The target was holo-ACP synthase from Methanomicrobiales.

Target sequence: MDFMQISIGTDIVTIRRFNDIVNNEEYSFLQKNYSDNELDYCFSKENACSHLAGRFAGKEAVIKALYAYGLKPVAYKKIEILNDENGVPKVWIKVKSYEKLKTEISISHCEDKAIAFAIIYGVLEK

Starting minibinder sequence: NDDGDDGGPELNAAERQAILMGIFSLKWAKIRNPDDPEVIALAKELVAKAEDALANKKYKRAKRLLKKMRKLFAYIREKRRRQQ

Modelled complex:
Amino acid sequence: MDFMQISIGTDIVTIRRFNDIVNNEEYSFLQKNYSDNELDYCFSKENACSHLAGRFAGKEAVIKALYAYGLKPVAYKKIEILNDENGVPKVWIKVKSYEKLKTEISISHCEDKAIAFAIIYGVLEK
Amino acid sequence: NDDGDDGGPELNAAERQAILMGIFSLKWAKIRNPDDPEVIALAKELVAKAEDALANKKYKRAKRLLKKMRKLFAYIREKRRRQQ
């Protein structure tokens, strides 16, 4: 009999925090928490701070889901969130021992906040 | 002034943030490409013009410069993609 362990995480962030990070030129915060691919994508967008906030909420949601799964958290930069060709956010946990986890994410925002929801699951053998 | 009234109406919050993000993205591109003199020179020029436009309340000029900054950033992204 097979069963699937499922864990979830959610997070909400204020978009203004990221306006302040950009306005204060806090490059180290961005370089620490985002991959180069994520920053290149976000900086290509008119509403870049909404995208930065959404990804940060996504990284937090994944970390919470990892903890609920019984796994160690990872550095935010190791959680890469990029949109596919249909605009759907896809997430990769760039830690070799986690590469077989199934991770799904959803991100939404309003004028002042971004929220993310993450699901982590696996298929147990037999 | 007849070299173009670049003032125009005050930027709303979204417009100001977009221009600041444009400036930041080119500053970021310089950091990412420290040994590329073409990127450094092009980015420095547009950043200087955009910062000057904001400091002198030339808001129409700042919005025009945003379009150029976005095009330059797209160019830099494509150049780096080809080098990989």

All structures and binding effects here were predicted rather than measured, and experiments might show otherwise.

The first design carried W28L, in helix 1 of the binder, where the tryptophan lay against Q31, L39 and F43 of the target. The mutation was predicted to diminish binding and was dropped. The variant could not be placed reliably on the target, so its contacts were unknown, but leucine may have been too small to cover the same surface as the indole.

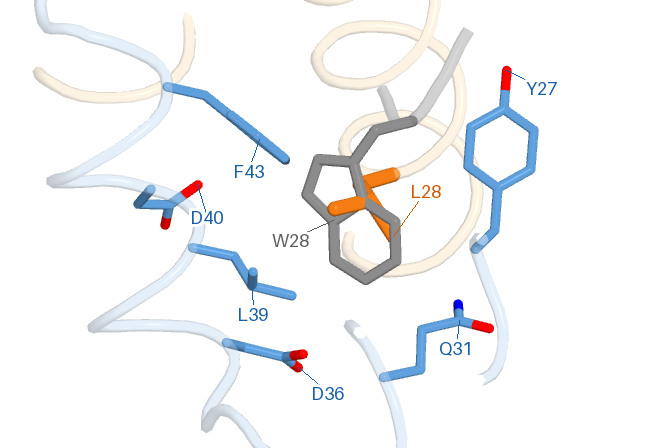
W28L near target Q31, L39 and F43, with the old side chain in gray, the new one in orange and target residues in blue. In every panel, a dashed line is a polar contact in that particular model; a bond that most other predictions lack is treated as absent in the text.

In helix 3, R70M replaced an arginine that rested on the target's E46. This design was a poorer predicted binder than the parent sequence. Its position on the target was also uncertain, so the loss of a positive charge beside a glutamate was only a plausible explanation.

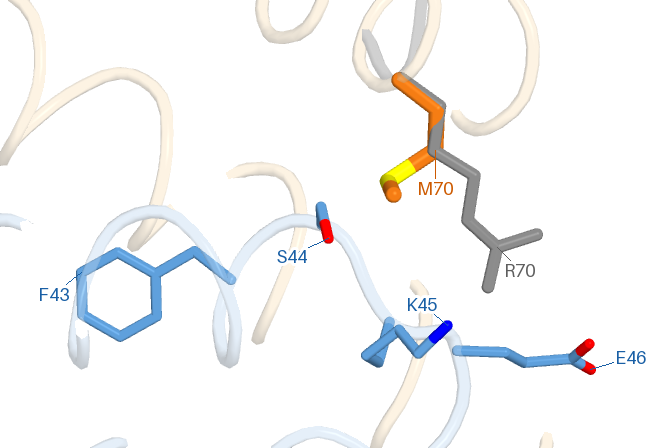
R70M, with the variant laid onto the parent's pose, beside target F43, S44, K45 and E46.

S25M put a long, nonpolar side chain in place of a helix 1 serine that touched target F43. Predicted binding was essentially unchanged, and the serine stayed. Methionine met the same phenylalanine and found no other partner, which suggested that extra length had little to offer here.

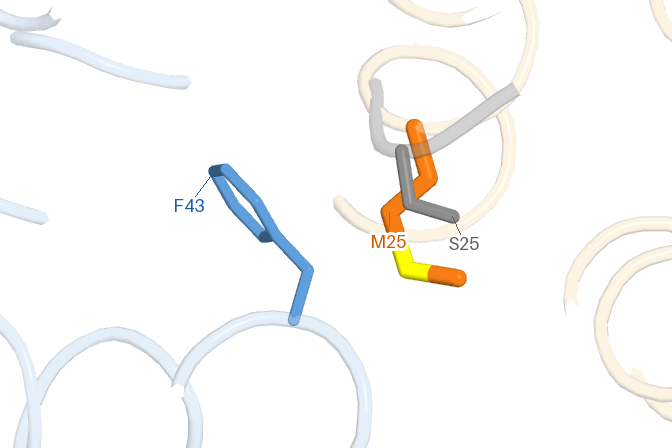
S25M next to F43 of the target.

One turn earlier, M21V shortened a residue that sat against target V22, F43 and A48. It was predicted to boost binding, and this design became the parent sequence. Valine only grazed those residues and target C49, so the contacts did not explain the gain. Perhaps a compact side chain gave up less freedom on binding than a flexible methionine.

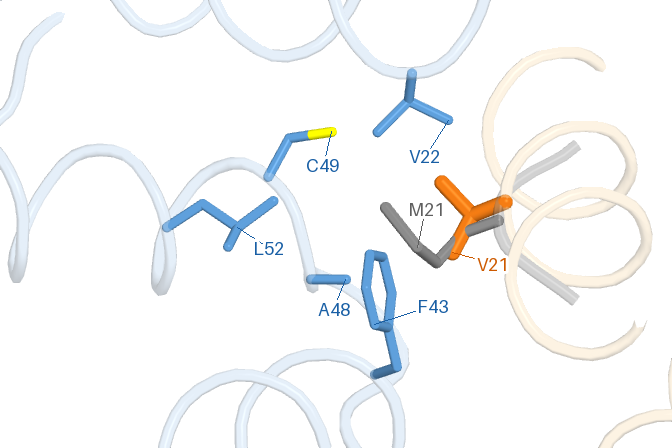
M21V among target V22, F43, A48 and C49.

R77E reversed the charge of a helix 3 residue that leaned on target D40 and S44. The change made little difference to predicted binding and was not kept. The glutamate sat near the like charge of D40, while binder R70 gained a salt bridge to target E46 and binder K27 met target Y27. Those gains may have offset the repulsion.

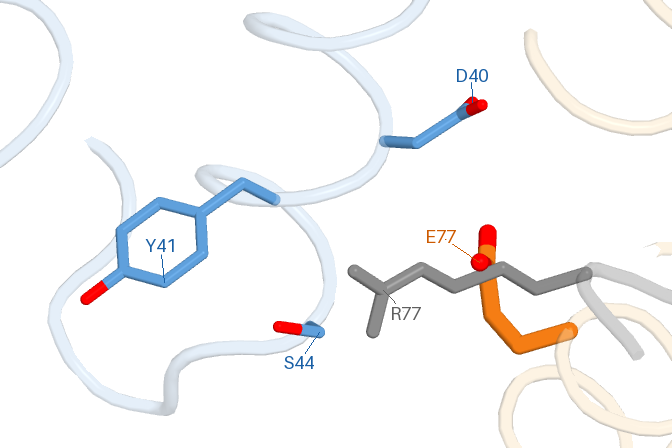
R77E facing target D40, Y41 and S44.

Also in helix 3, F73V removed an aromatic ring that covered target F43 and S44. The result was a poorer predicted binder. Valine made no consistent contact with the target, probably because it could not reach, and a new salt bridge from binder R70 to target E46 evidently did not make up for that.

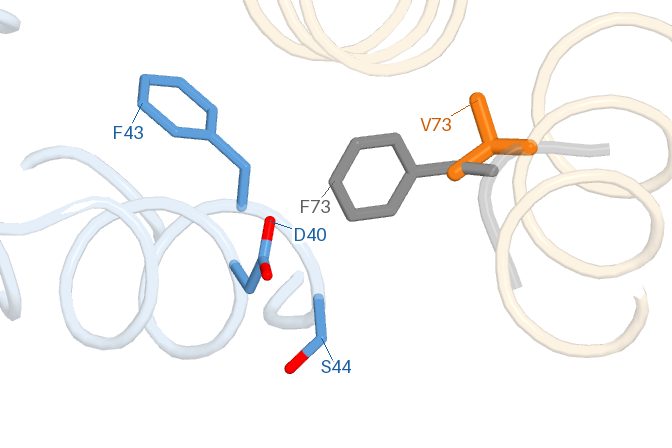
F73V opposite target D40, F43 and S44.

F24Y+R77V altered helices 1 and 3 together. Binder F24 had been nestled among target V22, E25, Y27, L30 and F43, and binder R77 against D40 and S44. The pair was predicted to diminish binding. Of those partners, tyrosine kept only V22 and E25, and valine only D40. Binder I31 also lost target Y27, although V21 settled onto target A48. The added hydroxyl may have displaced the ring, but neither mutation was tested alone.

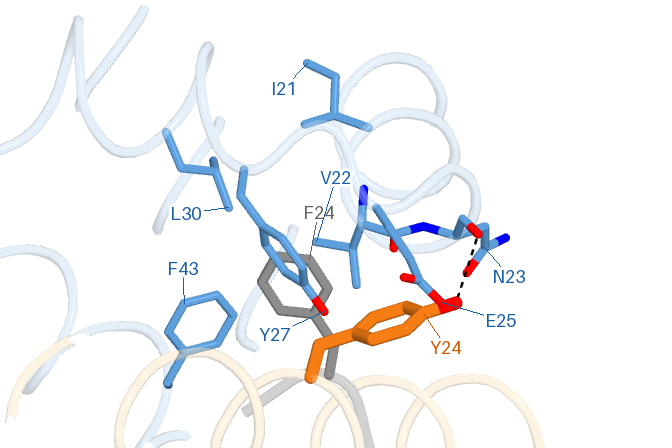
F24Y, from F24Y+R77V, with target V22, E25, Y27, L30 and F43.

R77H exchanged the arginine lying on target D40 and S44 for a shorter, largely neutral ring. This design was about level with the parent sequence in predicted binding and was set aside. Histidine merely brushed D40, and binder R70 again formed a salt bridge with target E46. Taken with R77E, this suggested that the binder did not depend on a positive charge at 77.

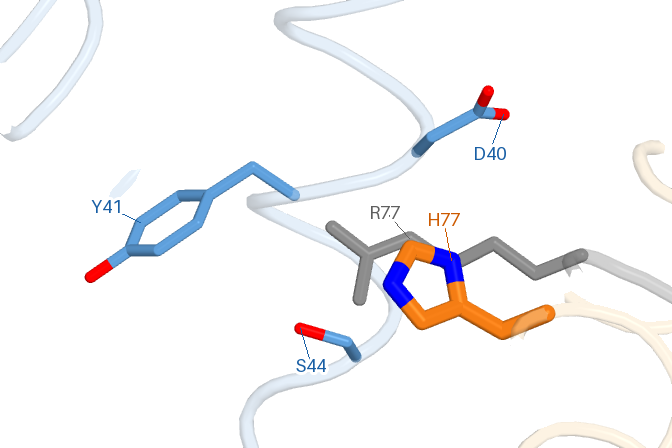
R77H alongside target D40, Y41 and S44.

With F73N, a small polar amide took the place of the ring that lay over target F43 and S44. Predicted binding diminished sharply. Asparagine scarcely reached F43, and binder I31 came away from target Y27, while binder L20 picked up target N23. As with valine, the loss of a broad nonpolar face was the likely cost, perhaps compounded by partly burying an amide.

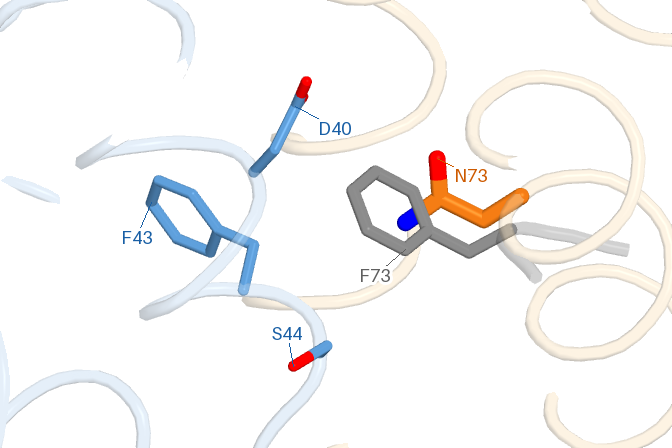
F73N across from target D40, F43 and S44.

R70A cut back an arginine that, in the current parent sequence, hydrogen-bonded to the backbone of target S44 and lay along E46. It gave a far poorer predicted binder. Alanine had no lasting contact with the target, though binder V21 gained one with target A48. The arginine's reach and hydrogen-bond donors probably helped hold helix 3 against this loop.

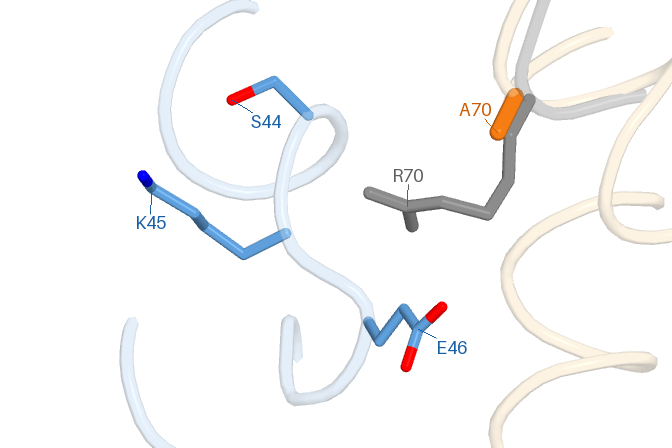
R70A near target S44, K45 and E46.

K27Y+R70F swapped two basic residues for aromatic ones. Binder K27, in helix 1, had formed a salt bridge with target E25, and R70 had engaged the target's S44 backbone and E46. Together the mutations were predicted to diminish binding. The new tyrosine lay against the target's own Y27, the phenylalanine spread over target S44, K45 and E46, and binder V21 met target A48. Ring packing apparently did not repay the lost polar interactions, though the cost could not be divided between the two sites.

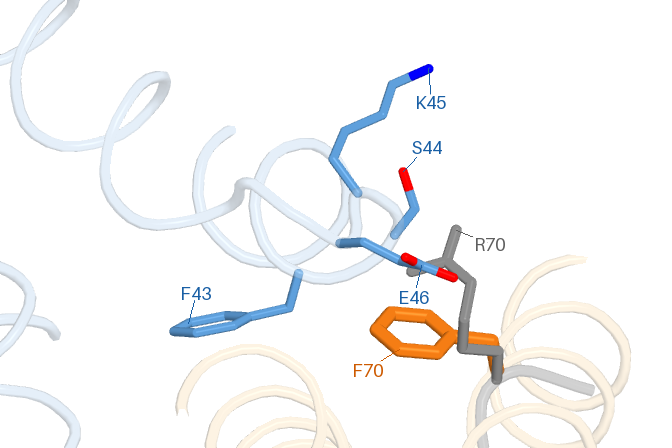
R70F, from K27Y+R70F, with target F43, S44, K45 and E46.

F73I kept the binder's position 73 hydrophobic but removed the ring that contacted target F43 and S44. This design was a much poorer predicted binder, and no dependable model of its complex emerged. Alongside the valine and asparagine results, it suggested that the site needed the reach and flat shape of phenylalanine as well as its greasiness.

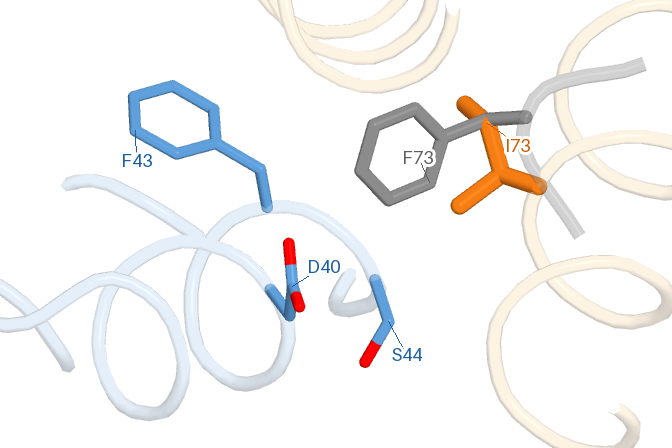
F73I shown with target D40, F43 and S44.

S25A+R77L made two positions nonpolar: the binder serine beside target F43, and the arginine on target D40 and S44. The combination was predicted to boost binding greatly, and it joined M21V in the parent sequence. Alanine still touched F43, leucine rested on D40, and binder K27 gained contact with target Y27. These modest changes did not account for so large an effect. Both new residues favor helices and are cheaper to strip of water, which may have helped, but neither could be credited alone.

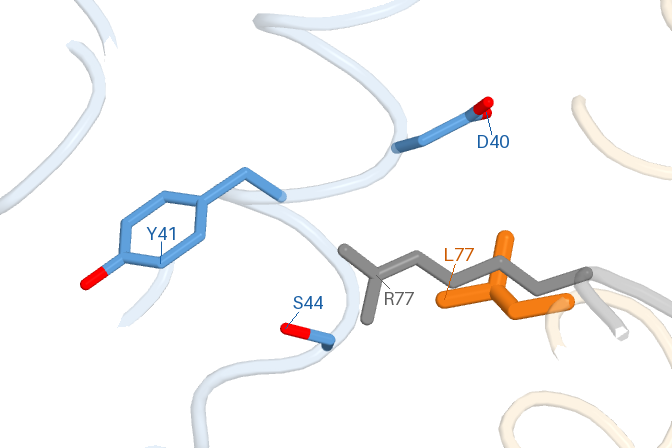
R77L, from S25A+R77L, beside target D40, Y41 and S44.

F24Y+R70K combined two chemically conservative mutations. Binder F24 contacted target V22, E25, Y27, L30 and F43, while R70 now hydrogen-bonded to the target backbone at S44 and K45 and touched E46. Predicted binding fell steeply. Tyrosine held Y27, L30 and F43 but lost V22 and E25, and lysine made a salt bridge to E46 without the backbone bonds. Packing of binder K27 on target E25, and of binder W28 on target F43, also disappeared. Either mutation could have been responsible, since the hydroxyl added bulk and lysine lacked arginine's spread of donors.

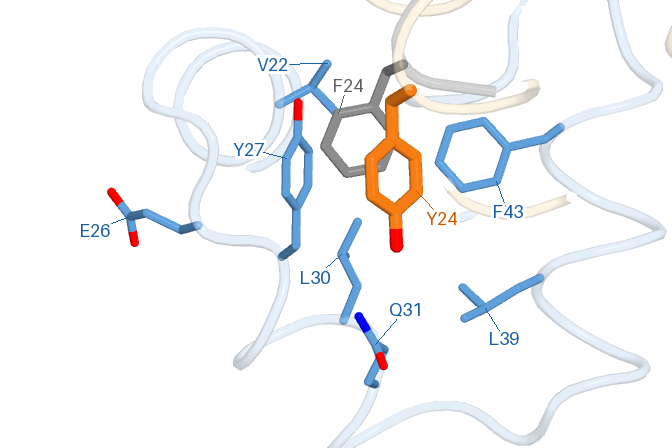
F24Y, from F24Y+R70K, among target V22, Y27, L30 and F43.

L77A trimmed the binder leucine that rested on target D40. The design was a far poorer predicted binder than the parent sequence. Alanine still touched D40, but binder W28 lost its hydrogen bond to that residue and its contact with target D36, and K27 stopped packing against target E25. Binder V21, W28 and F73 gained contacts with target F43, Y27 and D40, respectively. The reshuffling suggested that leucine's bulk had helped set how the helices sat on the target.

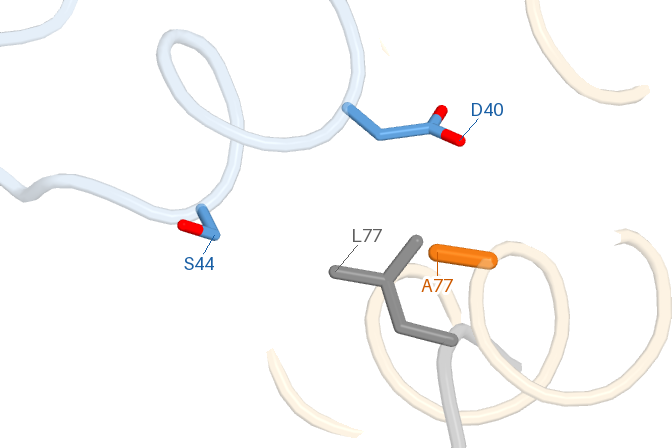
L77A opposite target D40 and S44.

F24A stripped the ring from the helix 1 residue lodged among target V22, E25, Y27, L30 and F43. The mutation was predicted to boost binding and was carried forward. Alanine kept the contact with F43, its backbone hydrogen-bonded to target Y27, and binder R70 gained a salt bridge to target E46. Removing the ring may have let the target's tyrosine reach the binder backbone, and a crowded site would also fit the poorer results of both designs containing F24Y.

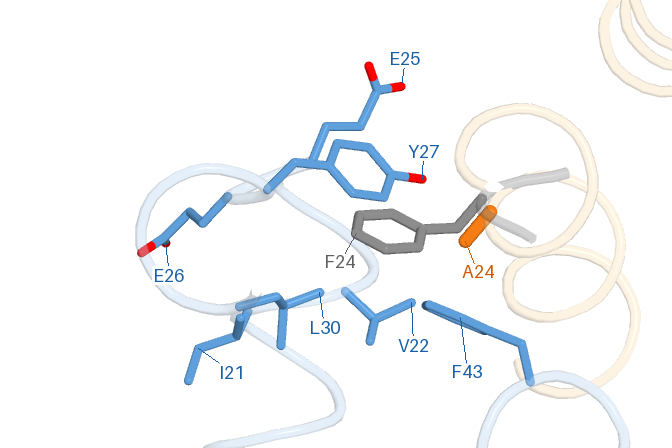
F24A surrounded by target V22, E25, Y27, L30 and F43.

The best design overall was M21V+F24A+S25A+R77L, a far better predicted binder than the starting sequence, with a confidently modelled interface.

Final sequence: NDDGDDGGPELNAAERQAILVGIAALKWAKIRNPDDPEVIALAKELVAKAEDALANKKYKRAKRLLKKMRKLFAYILEKRRRQQ

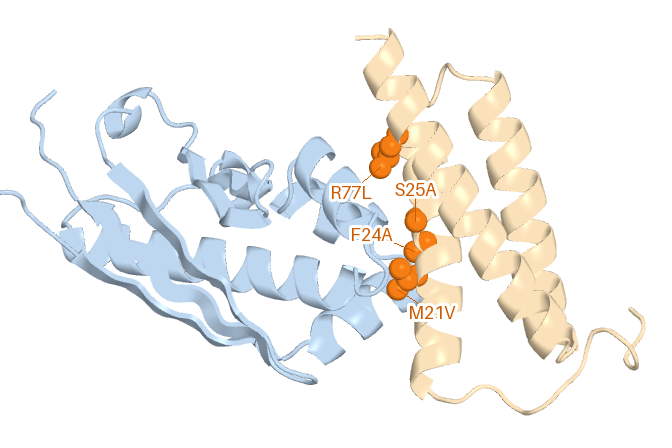
The whole final complex, with the target in pale blue, the binder in pale orange and the side chains of M21V+F24A+S25A+R77L as orange spheres.

The predictions favored a binder that surrounded target F43 with a mixture of large and small nonpolar side chains. The large ones were W28, which spanned target Q31, D36, L39 and F43 and hydrogen-bonded to D40, and F73, which covered F43 and S44. The small ones lined helix 1, with valine at 21 and alanine at 24 and 25, although A25 was never tested alone. At binder position 77, leucine was much preferred to alanine, and a positive charge appeared unnecessary despite the nearby target D40.

Around that center, basic binder residues met the target's acids: K27 paired with E25, R32 with D36 and D40, and R70 with E46. The case for arginine at 70 was the strongest, since every design that replaced it was a poorer predicted binder, whereas K27 was changed only in a pair and R32 not at all. The changes to avoid, by these predictions, were shrinking the binder's W28, F73 or L77, giving up R70 and, less certainly, placing tyrosine at 24.